A minibinder against the phenylalanine–tRNA ligase beta subunit

The surface covered by this binder was made mostly of loops, with some strand and a little helix, and it mixed hydrophobic side chains with acidic and basic ones. It belonged to the beta subunit of phenylalanine–tRNA ligase from Bacteroidota, part of the enzyme that attaches phenylalanine to its tRNA.

The target sequence: MKVSYKWLKDYVDFDLTPQETADALTSTGLEVDSLEEVQSIKGGLQGLFVGKVLTCENHPNSDHLHITTVDLGKGEPQQIVCGAPNVAAGQKVIVADLGCVLYDGEESFTIKKGRLRGVDSFGMICAEDEIGVGTSHDGIIVLPEDAVVGTPAAEYYHLESDWDYRNRYYR

The starting binder, 69 residues long: MTPFEKFERLAEEVLEEYKDAEPSEAIKALADLSVRMMIRARAKGDYESEEQIERLADRLYERLEELAR

Computed backbone of the complex, before any changes:
Amino acid sequence: MKVSYKWLKDYVDFDLTPQETADALTSTGLEVDSLEEVQSIKGGLQGLFVGKVLTCENHPNSDHLHITTVDLGKGEPQQIVCGAPNVAAGQKVIVADLGCVLYDGEESFTIKKGRLRGVDSFGMICAEDEIGVGTSHDGIIVLPEDAVVGTPAAEYYHLESDWDYRNRYYR
Amino acid sequence: MTPFEKFERLAEEVLEEYKDAEPSEAIKALADLSVRMMIRARAKGDYESEEQIERLADRLYERLEELAR
């Protein structure tokens, strides 16, 4: 049986930490076999950032791709090749930086430097369904103009973690 | 399922979804899909799938462009 820390706090008024809650449950005879931090979105949106598309030009080797430069607020802008029909300069977007791990069901993949139709790409501009913040795959996410470049996506979406208590004890 | 096999399945869904649309709209959807699936293939080290996706996408564009004439 799994019990959510956040659910438990909503149901019972208390001020214990996740670990203190595990200890308290065990002391009442509900032995907690494990305490596991869980994210509301798999991967916790780690490695994803608000960026600004500075330039967006047609790809020289494809009628359907664009070469963008994207400011992530952390040094030089990054070149990213994008196939989304709605990409344009000036947009605030969500970028998966190099090393970001994304999930496709139970499988995962890590964003690496790529080469698309002969042009290097240093990240991915994301759609809603690619990062789990929505179900749309009609194009890339376009944020309001007031989104702050460099903001971690977890912070932007107010992503909160939770804790699972596993108990196989049936007394 | 390899990234190429997944691209094949999703591309069929795009073609069915866009069967009554202008071919140029189907091409836009396939271009977006192909880039996303090539990134996934490369991320997994499956360079064969990456290449196969690129080739199939090109054949699909050509076929759709013929329909637009």
């Amino acid at each position: 049986m799994k019990v959510s820390y956040k659910w438990l706090k909503d149901y019972v008024d208390f001020d214990l930490t996740p670990q203190e809650t595990a200890d308290a449950l065990t002391s009442t005879g509900l032995e907690v076999d494990s305490l596991e931090e869980v994210q509301s979105i798999k991967g916790g949106l780690q490695g994803l950032f608000v960026g600004k598309v500075l330039t967006c030009e047609n790809h020289p080797n494809s009628d359907h791709l664009h070469i963008t430069t994207v400011d992530l607020g952390k040094g030089e802008p990054q070149q990213i090749v994008c196939g989304a029909p709605n990409v344009a300069a000036g947009q605030k977007v969500i970028v998966a930086d190099l090393g970001c791990v994304l999930y496709d069901g139970e499988e995962s993949f890590t964003i690496k430097k790529g080469r698309l139709r002969g042009v290097d790409s240093f990240g991915m501009i994301c759609a809603e369904d690619e990062i789990g913040v929505g179900t749309s795959h009609d194009g890339i996410i376009v944020l309001p103009e007031d989104a702050v470049v460099g903001t971690p996506a977890a912070e932007y979406y107010h992503l909160e973690s939770d804790w699972d208590y596993r108990n196989r004890y049936y007394r | 399922m390899t990234p190429f096999e997944k691209f094949e399945r999703l591309a069929e869904e795009v073609l069915e979804e866009y069967k009554d649309a202008e071919p140029s709209e189907a091409i836009k959807a396939l271009a977006d899909l192909s880039v996303r699936m090539m990134i996934r293939a490369r991320a997994k080290g499956d360079y064969e799938s990456e290449e196969q996706i690129e080739r199939l996408a090109d054949r699909l564009y050509e076929r759709l462009e013929e329909l637009a004439r």

Every structure and binding effect here was inferred by computation, and none was observed experimentally.

The binder laid its second helix across the site, from the target's His64 and Pro85, past Met124 and Glu130, to Phe109 and Lys112. Its third helix reached the target's Arg117 and His64. Each design introduced substitutions into the best binder so far, which I'll call the parent.

1. If you changed Asp58 to Gln, predicted binding went down. In the third helix, Asp58 had formed a salt bridge with the target's Arg117. The variant had no reliable pose, but a neutral amide presumably could not replace that charge pairing.

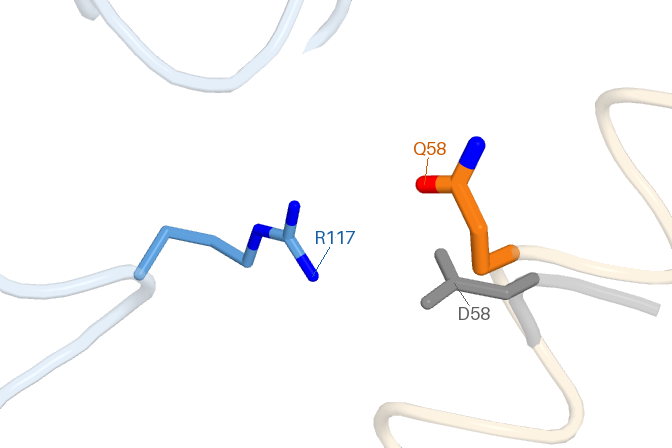
Asp58 to Gln beside the target's Arg117, with the old side chain gray, the new one orange and the target blue. Each close-up shows one of several predicted models, with close polar atoms joined by dashes; the text counts only contacts that most of the models share.

2. When introduced into the second helix, Arg36 to Leu severely impaired predicted binding. The arginine had rested against the target's Glu130 in a salt bridge. No dependable pose emerged, and leucine, short and nonpolar, probably left that acid short of a partner.

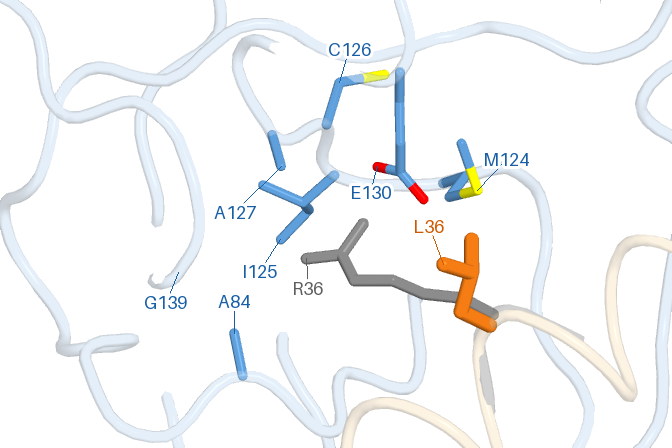
Arg36 to Leu, overlaid on the parent's pose, near the target's Met124, Ile125 and Glu130.

3. The mutant combining Lys44 to Phe, Asp58 to Glu and Tyr61 to Leu was expected to bind far less avidly than the parent. Lys44 had paired with the target's Glu107 and Asp58 with its Arg117, while Tyr61 lay against its His64. With a charge removed, an acid lengthened, a ring lost and no trustworthy pose, I could not single out a cause.

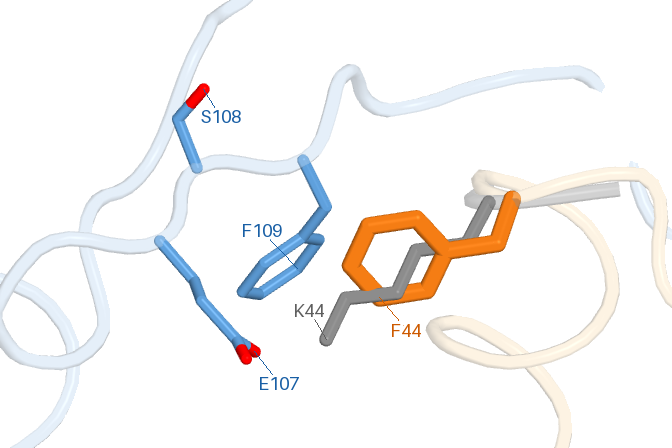
Lys44 to Phe beside the target's Glu107, Ser108 and Phe109.

4. The short version for Ala43 to Trp: likely much worse binding. Near the end of the second helix, Ala43 had touched the target's Phe109 and made a backbone hydrogen bond with its Lys112. The variant could not be placed with confidence, plausibly because the indole needed more room than this close approach allowed.

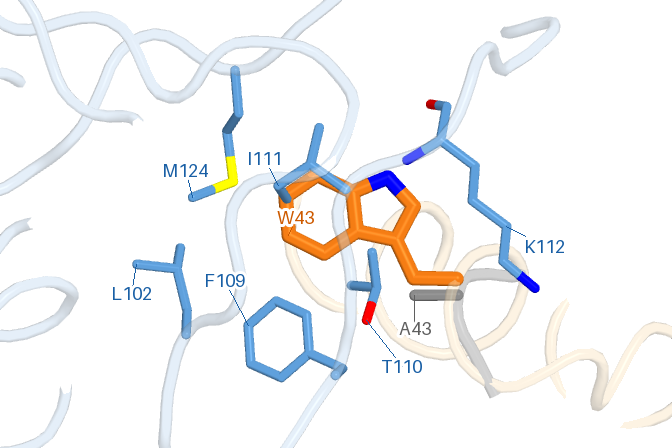
Ala43 to Trp, overlaid on the parent's pose, among the target's Phe109, Thr110, Ile111 and Lys112.

5. If you changed Ala43 to Lys instead, predicted binding fell sharply. Again the pose was unresolved. A long side chain may have crowded the target's Phe109 where a methyl had fitted, and it also brought positive charge toward the target's Lys112.

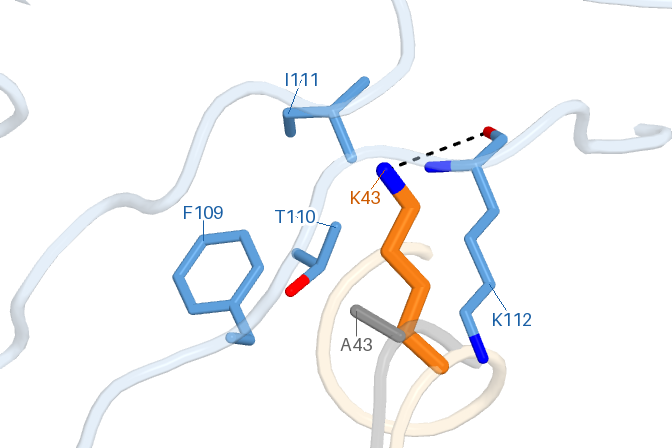
Ala43 to Lys beside the target's Phe109, Thr110, Ile111 and Lys112.

6. When introduced together, Ile27 to Val, Arg36 to Tyr and Arg40 to Asn greatly weakened predicted binding. Ile27 had leaned on the target's His64, both arginines had paired with its Glu130, and Arg40 had also covered its Phe109. I suspected the lost charges, although there was no firm pose to check.

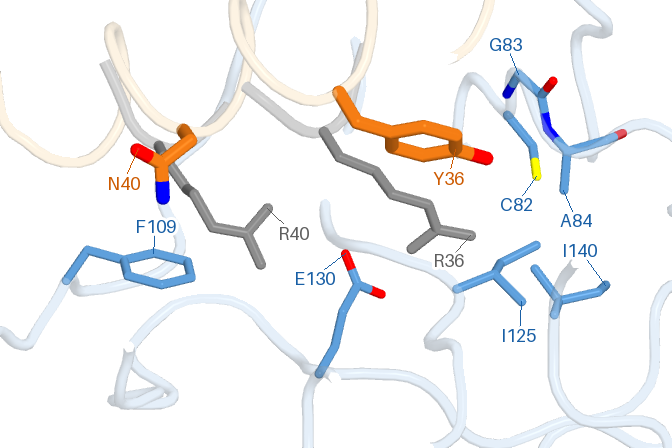
Arg36 to Tyr and Arg40 to Asn, overlaid on the parent's pose, near the target's Phe109, Ile125 and Glu130.

7. The Arg40 to His mutant was expected to bind less avidly than the parent. Its placement was uncertain. Histidine, shorter and mostly neutral, probably could not do arginine's double job of lying along the target's Phe109 while pairing with its Glu130.

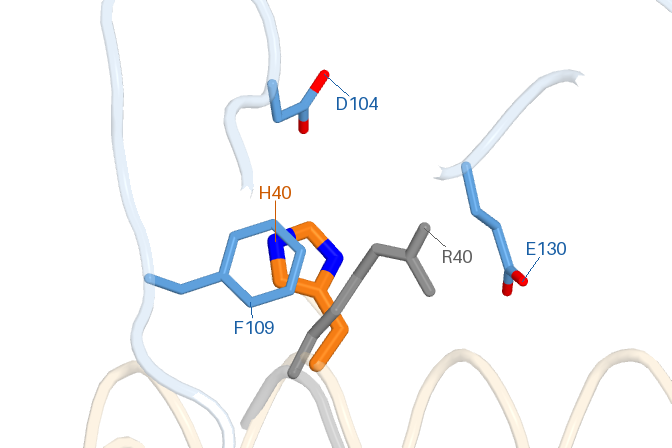
Arg40 to His beside the target's Asp104, Phe109 and Glu130.

8. The short version for Ile27 to Thr, Asp32 to Glu and Ala57 to Ser: likely worse binding. Ile27 had met the target's His64, Asp32 had nestled against its Gly83, Ala84 and Pro85, and Ala57 had only grazed its Arg117. A longer acid may have fitted that loop poorly, but no clear pose emerged and the substitutions were not separated. The starting binder was still the parent.

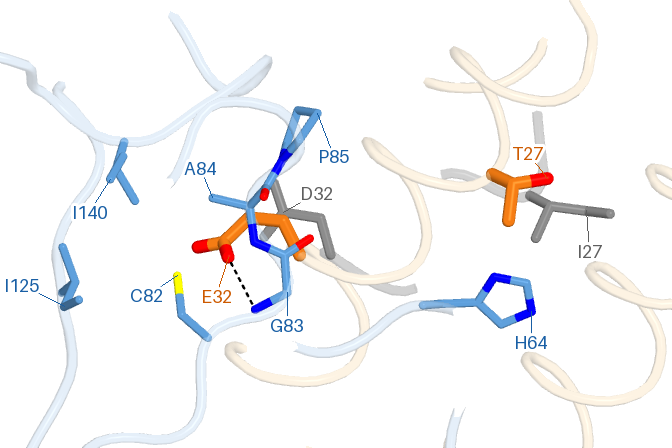
Asp32 to Glu and Ile27 to Thr near the target's His64, Gly83, Ala84 and Pro85.

9. If you changed Ala43 to Gly, predicted binding went up substantially. Alanine's contacts gave way to a hydrogen bond between the backbones of Gly43 and the target's Thr110. The binder's Arg42 took over the backbone hydrogen bond with the target's Lys112, while the binder's Lys28 left the target's Pro85. Removing the methyl seemingly let the helix end settle against the target's strand. This design became the parent.

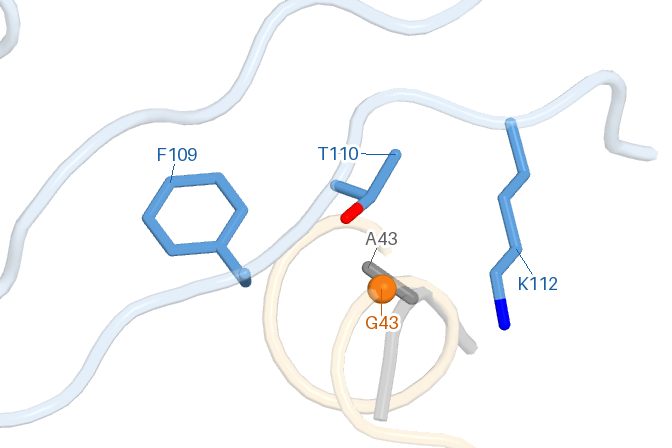
Ala43 to Gly beside the target's Phe109, Thr110 and Lys112.

10. When introduced together, Ile39 to Val, Arg40 to Leu and Arg42 to Glu badly impaired predicted binding. The binder shifted on the surface. Ile39 had sat against the target's Met124, whereas valine only brushed its Leu116. Leu40 still met the target's Phe109 but lost its Glu130, and Glu42 traded the target's Lys112 and Gly114 for a hydrogen bond to the backbone of its Arg115. The lost packing and salt bridge were plausible causes.

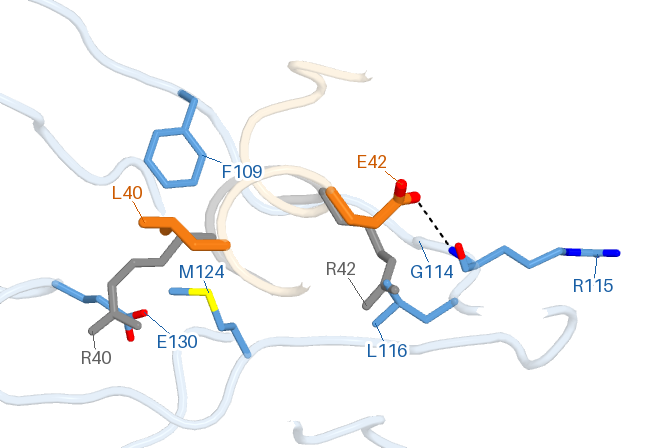
Arg42 to Glu and Arg40 to Leu, with the parent overlaid on the new pose, near the target's Phe109, Arg115 and Glu130.

11. The mutant with Arg36 to Met, Arg40 to Phe and Glu54 to Gly was expected to bind far less avidly than the parent. It gave up the arginines' salt bridges to the target's Glu130 and Glu54's bridge to its Arg117, and found no convincing pose. Glycine may also have loosened the third helix.

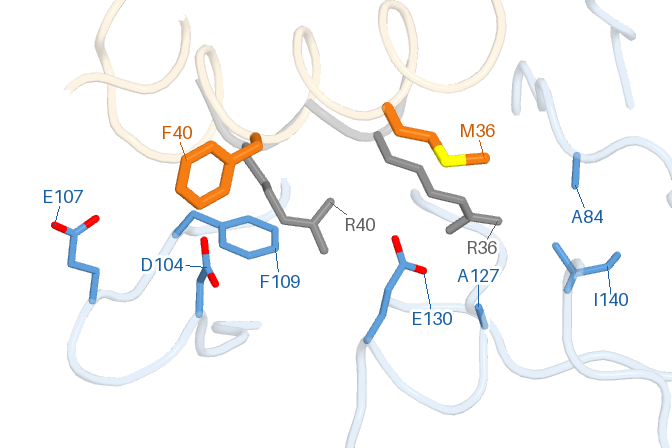
Arg36 to Met and Arg40 to Phe, overlaid on the parent's pose, near the target's Asp104, Phe109 and Glu130.

12. The short version for Ile27 to Leu: likely little or no change in binding. Leucine lay against the target's His64 as isoleucine had, suggesting that either hydrophobic shape would serve. The parent kept Ile27.

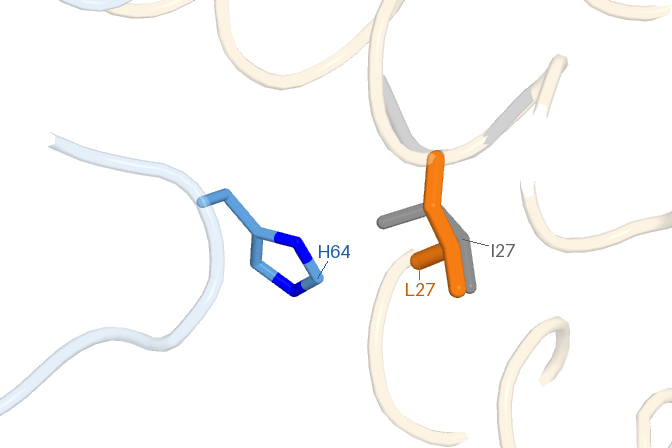
Ile27 to Leu beside the target's His64.

13. If you changed Gly45 to Phe, predicted binding dropped steeply. Gly45, in the loop after the second helix, had only skimmed the target's Lys112, and the variant had no reliable pose, so contacts explained little. Perhaps the turn needed glycine's backbone freedom, or had no room for a ring.

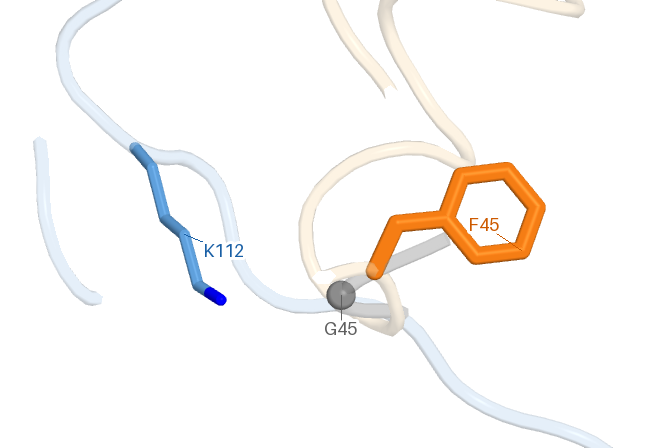
Gly45 to Phe, overlaid on the parent's pose, beside the target's Lys112.

14. When introduced into the parent, Arg42 to Gln improved predicted binding. Arginine had engaged the target's Lys112 and Gly114, whereas glutamine hydrogen-bonded to the backbone of its Arg115. Elsewhere on the binder, Ile39 gained contact with the target's Leu116, Glu65 was no longer near the target's like-charged Asp63, and Gly43 lost its bond to the target's Thr110. Removing a positive charge beside a basic loop may have helped. Gln42 was carried forward.

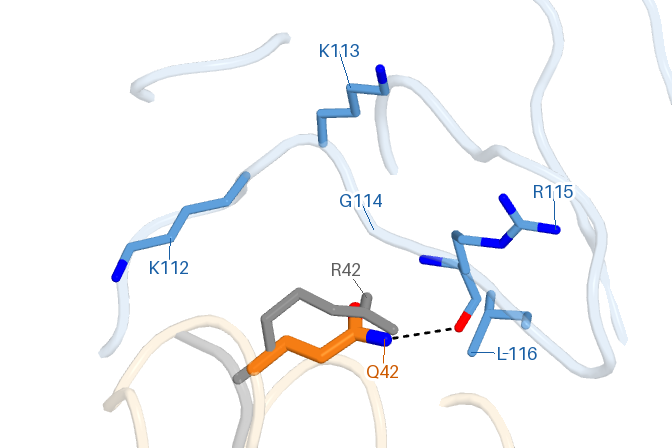
Arg42 to Gln beside the target's Lys112, Gly114, Arg115 and Leu116.

15. The mutant with Met37 to Arg, Gln42 to Glu and Gly43 to Ser was expected to bind more avidly than the parent. Met37 had lacked a steady partner, but Arg37 formed a salt bridge with the target's Asp104. Glu42 kept the bond to the target's Arg115 backbone and rested on its Gly114. Ser43, still small, touched the target's Phe109 and hydrogen-bonded with its Thr110 backbone and its Lys112. The binder's Lys28, Asp32 and Val35 gained contacts around the target's Gly83 and Pro85. Meanwhile, the binder's Lys6 and Glu54 lost their salt bridges, and its Lys44 left the target's Phe109. No substitution could be credited alone, and all three passed into the new parent.

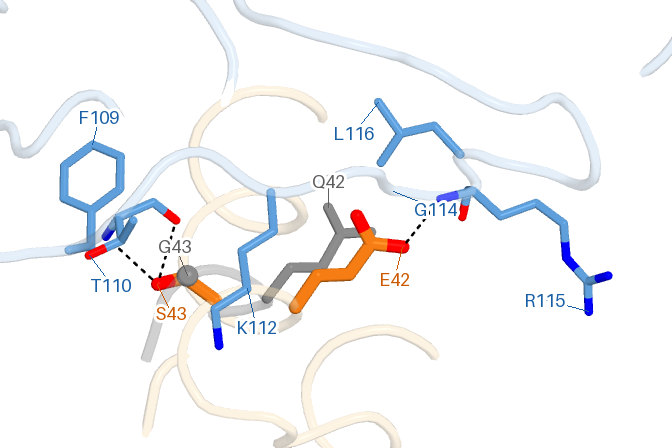
Gln42 to Glu and Gly43 to Ser near the target's Phe109, Thr110, Lys112, Gly114 and Arg115.

16. The short version for Asp32 to Thr: likely much worse binding. Asp32 had fitted against the target's Gly83, Ala84 and Pro85, bonding backbone to backbone with that glycine. The variant's pose was unresolved, but threonine's branched shape may have suited neither the helix nor that snug fit.

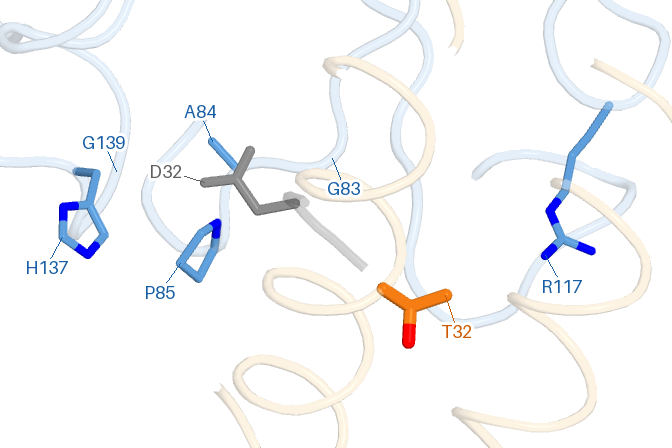
Asp32 to Thr, overlaid on the parent's pose, beside the target's Gly83, Ala84 and Pro85.

17. If you combined Val35 to Leu, Lys44 to His and Glu65 to Asn, predicted binding went far down. Val35 had been tucked against the target's Leu65 and Gly83, Lys44 had paired with its Glu107, and the binder's Glu65 had hardly reached the target's His64. Without a dependable pose, crowding by leucine and the lost salt bridge both remained possible explanations.

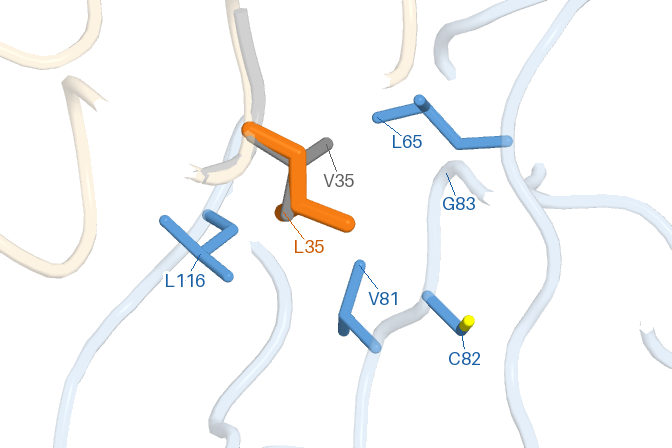
Val35 to Leu, overlaid on the parent's pose, among the target's Leu65, Val81, Gly83 and Leu116.

18. When introduced into the third helix, Glu54 to Arg severely impaired predicted binding. Glu54 had lain against the target's Arg117 and shared a backbone hydrogen bond with it. Arginine stayed in contact but lost that bond and set positive charges side by side, making repulsion a likely cause.

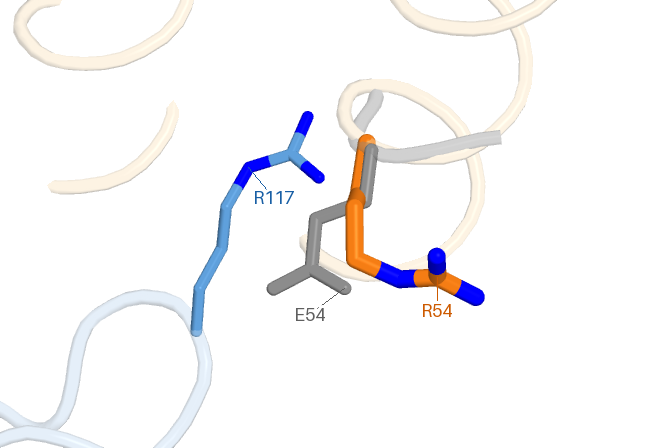
Glu54 to Arg beside the target's Arg117.

19. The Asp58 to Asn mutant was expected to bind far less avidly than the parent. The salt bridge with the target's Arg117 dwindled to a glancing touch. The binder's Glu54 swapped its backbone bond with that arginine for a salt bridge, and Ser43 lost its bond to the target's Thr110. Since asparagine nearly matches aspartate in shape, the result pointed to charge, as glutamine had earlier.

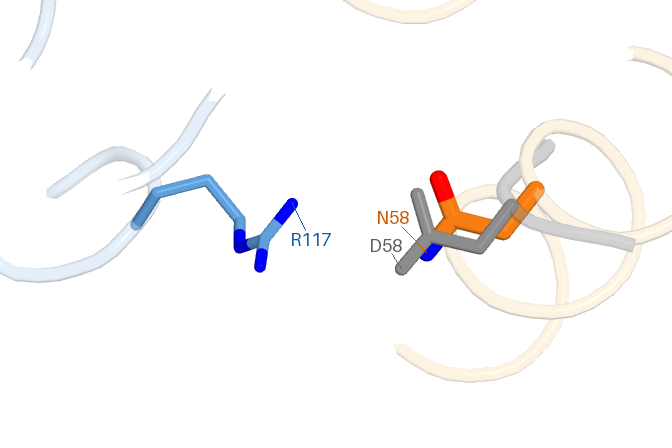
Asp58 to Asn beside the target's Arg117.

The best binder overall was design 15, which differed from the start by Met37 to Arg, Arg42 to Glu and Ala43 to Ser. It had a confidently modelled interface and was predicted to bind far better than the starting binder.

Its sequence: MTPFEKFERLAEEVLEEYKDAEPSEAIKALADLSVRRMIRAESKGDYESEEQIERLADRLYERLEELAR

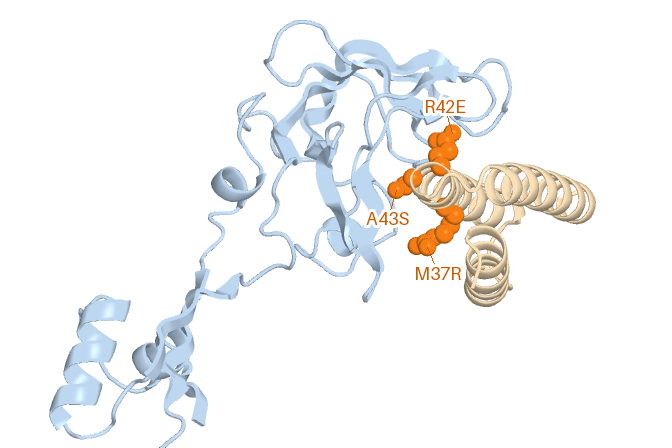
The final complex, with the target pale blue, the binder pale orange and the side chains that differ from the start as orange spheres.

So what did this target want? The predictions favored matched charges: arginines at binder positions 36 and 40 facing the target's Glu130, and acids at binder positions 54 and 58 facing its Arg117. The binder's Arg37 and Lys44 paired with the target's Asp104 and Glu107, though neither was tested alone.

They also favored a close fit along the binder's second helix, with aspartate at 32, a small residue such as glycine or serine at 43, and glycine in the loop at 45. At 42, glutamine was preferred to arginine, and glutamate reached the same target backbone. Isoleucine or leucine served at 27, while Val35 and Ile39, changed only in combinations, supplied hydrophobic packing. The things to avoid in the binder, by these predictions, were bulk at 43 or 45, threonine at 32, positive charge at 54, and loss of the charges at 36, 40 or 58.